Side-chain changes in a minibinder directed at a cupin protein

A phenylalanine on one of the target's strands marked the binding site, where a tyrosine, a leucine and an alanine of the starting minibinder converged on it. The target was a cupin domain-containing protein from Aliarcobacter butzleri, and the binder had 67 residues. All structures and outcomes here are computed predictions, unverified by measurement.

Target sequence: MSQYILWKNNVGKSTAIYKFEKNSKLSFLDEHNLFDEHIFVISGVFNDGNKKYKEGSFIINPKGTSHIPQSEEECTILVTNE

Starting binder: MRVTILGLYHTYNPETRTLKIVIRARDLDTGKEEVDYEIFPASKANIELVLEVLRRVFRRVVEKLRQ

Co-folded model of the target and the binder:
Amino acid sequence: MSQYILWKNNVGKSTAIYKFEKNSKLSFLDEHNLFDEHIFVISGVFNDGNKKYKEGSFIINPKGTSHIPQSEEECTILVTNE
Amino acid sequence: MRVTILGLYHTYNPETRTLKIVIRARDLDTGKEEVDYEIFPASKANIELVLEVLRRVFRRVVEKLRQ
């Protein structure tokens, strides 16, 4: 997994691009306790551990939710926590 | 001029299938705040385009802060 941090502040707001290689998996829970998470799938298929989202999908994960991101295929996502 | 970014985020419009990238910044010397954005087709999105859009948006925000 490659991470391109575009911006972040000292209270946990951020915007970044994540690039997952084939068969990438995060093995820990990703929690969004303070801020909503907006995800746009730039390319490939994003698997959030529960559902697969094809290229062009936009997902809003409300604050206080969690998931375990996975990718069986290469994908690139744009993520804002704000 | 000393500039700090207060917010940098994206959103998506499903009606037009467009991404919007927004930057809000503050000039720490004057206290002035400005915001600008750019909208582009989501189908054209890639890392290079996102970075170029960010560069353009930030440049425009800085120009507004100078006025």

The binder's first strand hydrogen-bonded to target W7, T15 and T80, while its helix rested against target L6, I17 and T76. Each step altered the best design so far, the incumbent.

1. I5W was predicted to be severely damaging. In the first strand, binder I5 had packed against target W7 and made a backbone hydrogen bond to it. With tryptophan there, the binder could not be placed reliably, perhaps because the large ring did not fit beside the paired backbones.

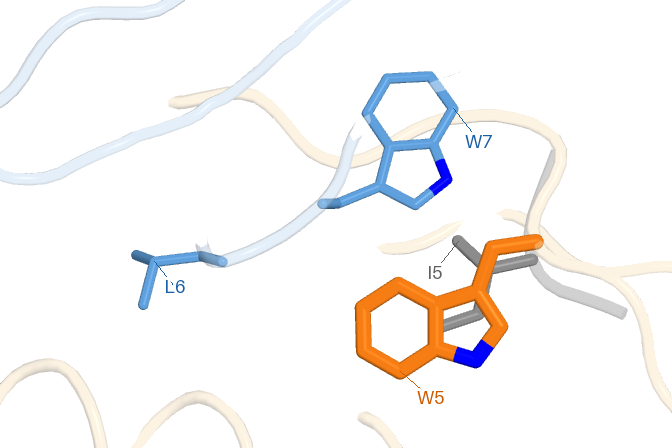
Binder change I5W beside target L6 and W7, with the old side chain gray, the new one orange and target residues blue. The close-ups each come from a single predicted structure, whose polar contacts are dashed; only those that persist from model to model count as bonds in the text.

2. N46S+L51F ranked higher and became the incumbent. Binder loop residue 46 only grazed target I42, before and after. In the helix, F51 packed against target L6, which leucine had scarcely reached. The added hydrophobic contact was a plausible cause, although the two changes were not separated.

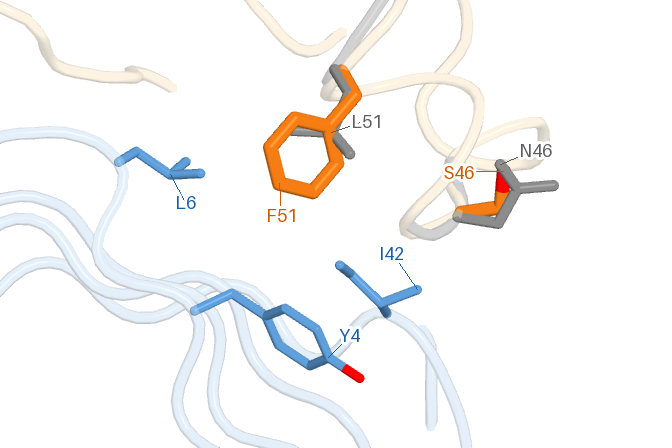
Binder changes N46S+L51F with target Y4, L6 and I42.

3. With L8F+I47F, computed binding went down sharply. Binder L8 had lain against target L6, W7 and T15, and helix residue I47 against target Y4, I17 and T76. No dependable complex emerged with rings at both positions, which suggested crowding at one or both.

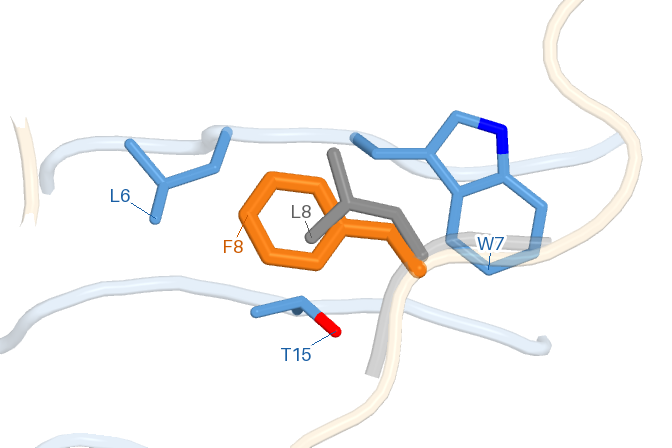
Binder change L8F with target L6, W7 and T15.

4. A42F was far inferior by the score. The small loop alanine had rested on target F40, and its replacement left the binding arrangement uncertain. A space suited to a methyl group probably could not hold a phenyl ring.

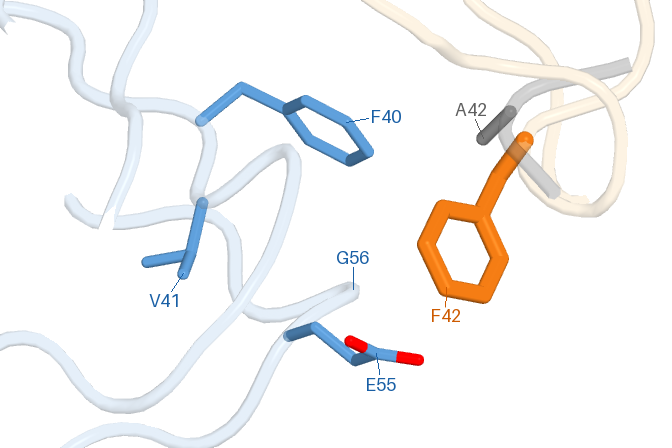
Binder change A42F with target F40, V41, E55 and G56.

5. F58Y, in the binder's helix, was predicted to be advantageous and was carried forward. Neither phenylalanine nor the more polar tyrosine touched the target consistently, so the contacts did not explain the gain.

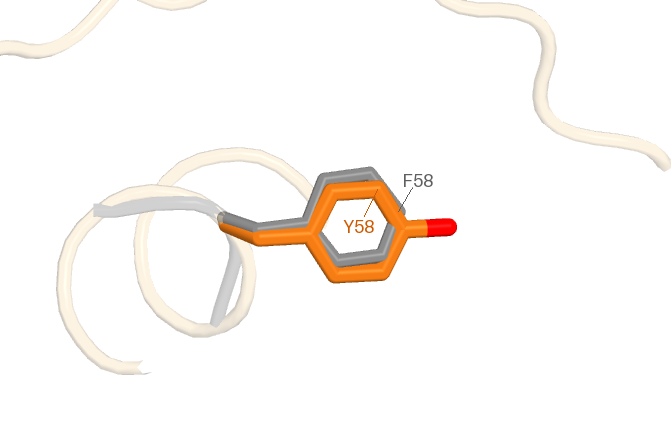
Binder change F58Y, with no target residue near enough to be drawn.

6. A45S+I47L ranked far lower. Binder residue 45 moved from target I42 to F40, and L47 kept target I17 but lost Y4 and T76. Elsewhere, binder V50 shifted from target I17 to I42 and binder F51 reached I17, while binder Y9 and Y12 lost target E82 and F40, respectively. These modest changes in polarity and branching appeared, together, to reseat the binder.

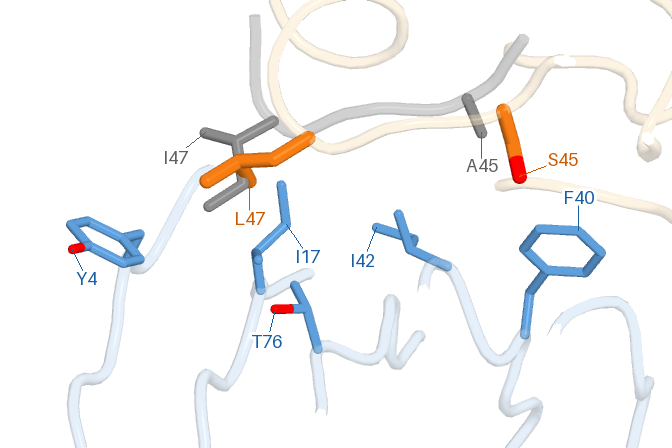
Binder changes A45S+I47L with target Y4, I17, F40, I42 and T76.

7. I5V was predicted to be tolerated, ranking about level with the incumbent, which stayed. Valine preserved both the packing and the backbone hydrogen bond with target W7. Given the result with tryptophan, a compact branched side chain seemed to suit this position.

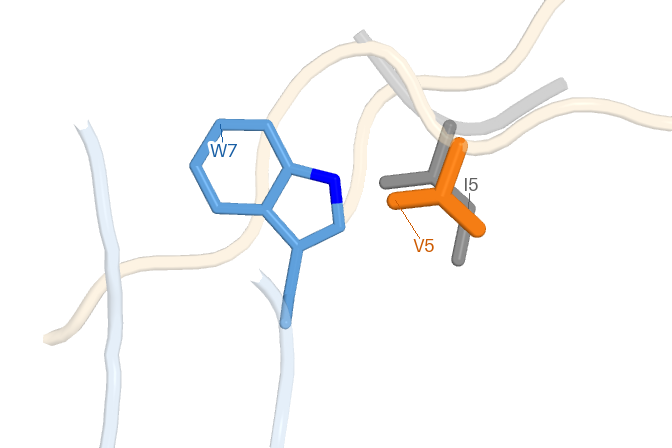
Binder change I5V with target W7.

8. L8F alone was predicted to bind much worse. Like leucine, phenylalanine contacted target L6, W7 and T15 and kept the backbone hydrogen bond to T15, so no lost partner accounted for the result. The rigid ring may have fitted less well. This change could have sufficed for the decline in step 3.

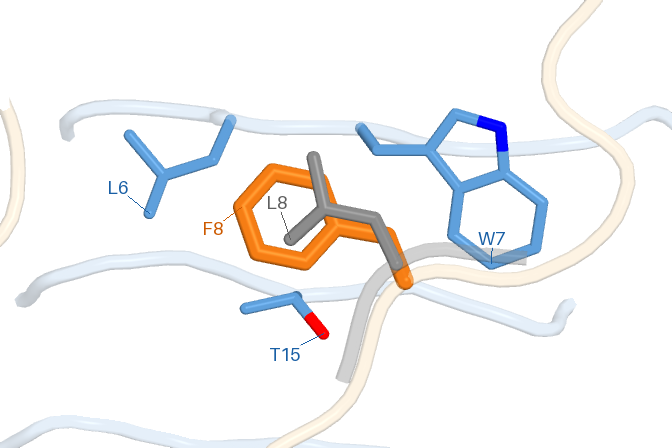
Binder change L8F with target L6, W7 and T15.

9. H10N lowered computed binding steeply. This first-strand histidine had nestled against target H38, L78, V79 and T80, hydrogen-bonding to T80 through both backbone and side chain. The variant had no trustworthy placement. Asparagine can also form hydrogen bonds, but presumably lacked the reach and packing surface of the ring.

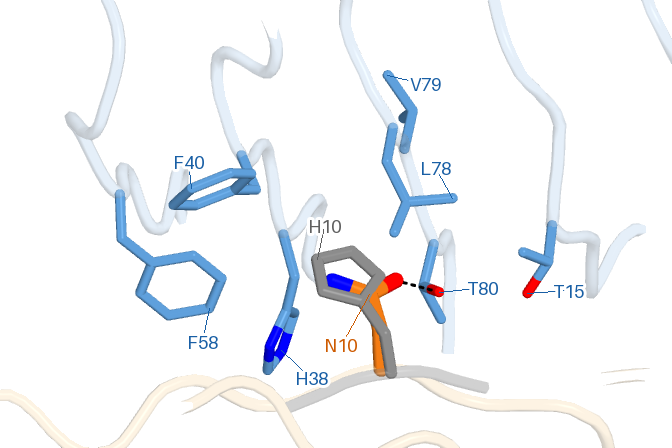
Binder change H10N with target T15, H38, F40, F58, L78, V79 and T80.

10. L19Q was predicted to be highly damaging. From the binder's second strand, leucine had packed against target F40, whereas glutamine gave no well-defined complex. Burying a polar amide against that nonpolar ring was probably costly.

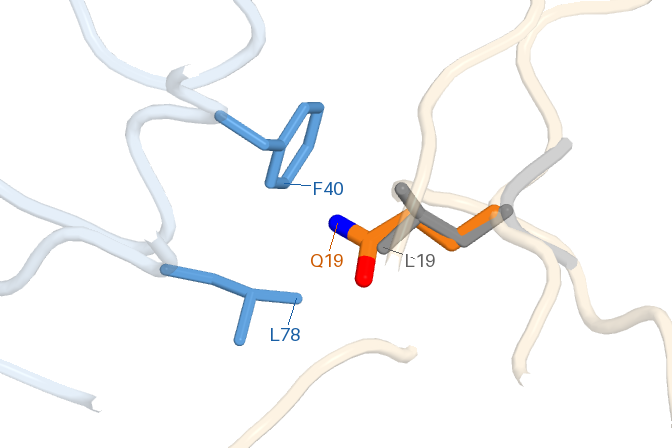
Binder change L19Q, overlaid on the earlier design's pose, with target F40 and L78.

11. L54A was superior by the score and joined the incumbent. Shortening this helix residue nearly removed its contact with target L6, but binder V50 now packed against L6, and binder F51 gained target I5 and I17. The smaller side chain may have let the helix settle more favorably.

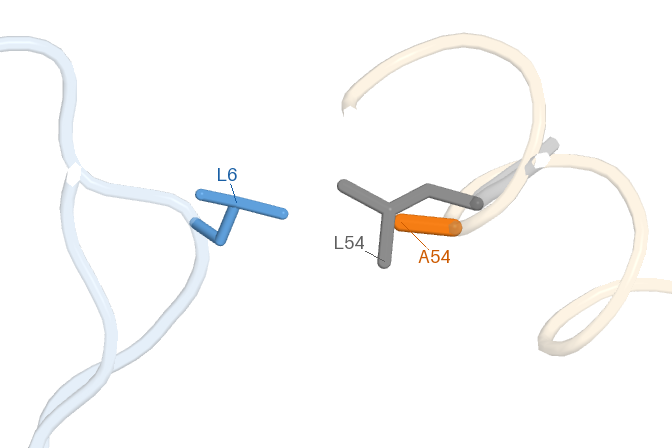
Binder change L54A with target L6.

12. H10L+Y12E ranked far below the incumbent. Leucine could not supply the histidine's side-chain hydrogen bond to target T80, and glutamate put a charge where tyrosine had met target F40 and F58. Either could have explained why the binder no longer found a convincing position.

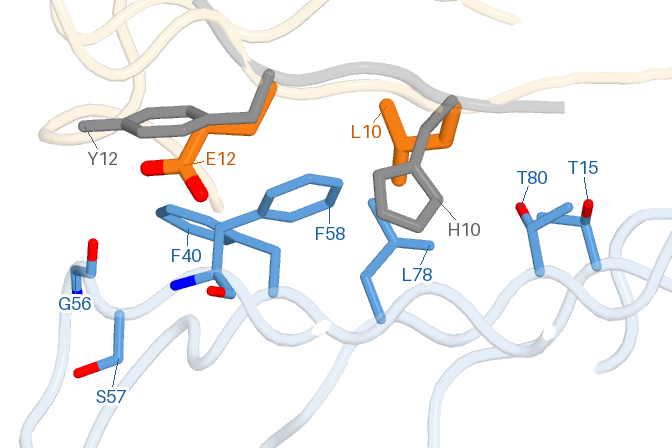
Binder changes H10L+Y12E, overlaid on the earlier design's pose, with target residues including F40, F58, L78 and T80.

13. L8W+S46F was predicted to bind far worse. Binder L8 had fitted against target L6, W7 and T15, while binder S46 had only skimmed target I42. The variant could not be positioned with confidence. Excess bulk at position 8 would agree with step 8, although a contribution from F46 could not be excluded.

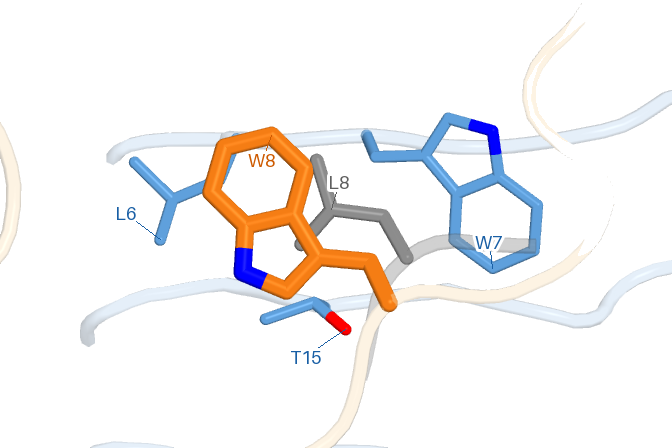
Binder change L8W with target L6, W7 and T15.

14. After Y9E+I47F, computed binding fell greatly. Binder Y9 had packed against target T80 and E82; glutamate kept T80 but brought a like charge near E82. Binder F47 retained target Y4 and I17 and exchanged T76 for K19. Binder V50 traded target L6 for L78, and binder A45 and F51 lost target I42 and I5, respectively. Both repulsion and a displaced helix were plausible causes.

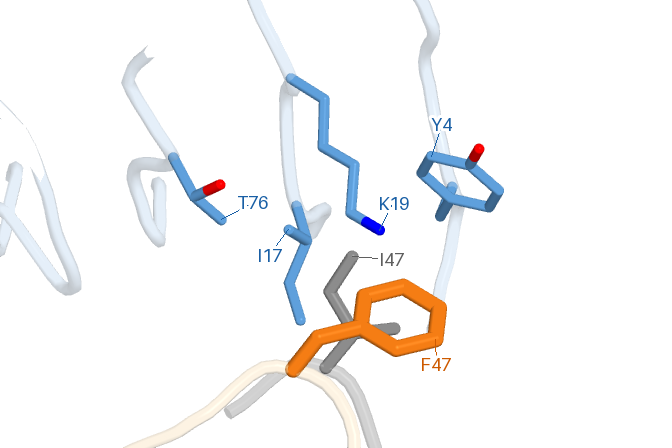
Binder change I47F with target Y4, I17, K19 and T76.

15. G7N+Y9R left the ranking essentially unchanged and was not retained. Binder residue 7 remained peripheral, brushing target W7 and now also E82. R9 gave up target T80 but still packed against E82, whose opposite charge may have compensated.

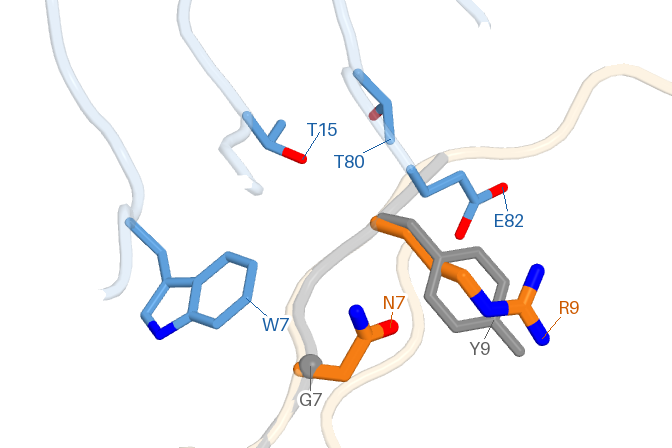
Binder changes G7N+Y9R with target W7, T15, T80 and E82.

16. L19M+A45L ranked lower. Both larger side chains gained partners: binder M19 added target L78 to F40, and binder L45 added target F40 to I42. Binder F51, however, lost target I17. Extra bulk around target F40 may have disturbed the seating of the helix.

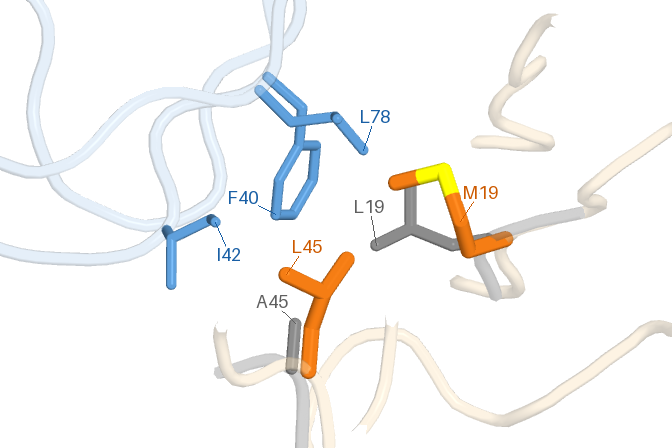
Binder changes L19M+A45L with target F40, I42 and L78.

The best design overall was the incumbent from step 11, carrying N46S+L51F+L54A+F58Y. It ranked far higher than the start, and its interface was predicted with confidence.

Final binder: MRVTILGLYHTYNPETRTLKIVIRARDLDTGKEEVDYEIFPASKASIELVFEVARRVYRRVVEKLRQ

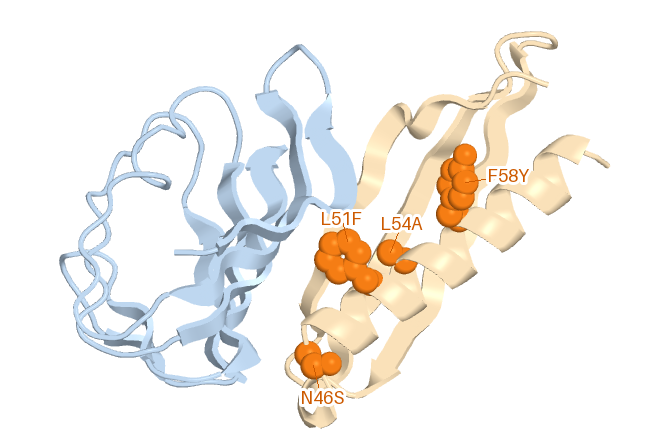
The whole final complex, with the target pale blue, the binder pale orange and side chains that differ from the start as orange spheres.

The predictions favored a binder anchored by its first strand. This meant isoleucine or valine at position 5 against target W7, leucine at 8 against target L6, W7 and T15, and histidine at 10, which combined ring packing with hydrogen bonds to target T80. Position 9, beside target E82, accepted tyrosine or, together with G7N, arginine. Target F40 was best served by leucine at binder position 19 and a small alanine at 42, alongside binder Y12, which was never changed alone.

Along the helix, the favored arrangement spread binder I47, V50 and F51 over the largely hydrophobic surface around target Y4, L6 and I17, with a small residue at binder position 54. Tyrosine at binder position 58 was preferred despite having no steady contact. The predictions disfavored aromatic bulk at binder positions 5, 8 and 42, asparagine at 10 and glutamine at 19. Less certainly, since the evidence came from paired changes, they also disfavored acidic residues at 9 and 12 and replacements at 45 and 47. On this target, modelled binding appeared to depend more on fit than on added hydrophobic bulk.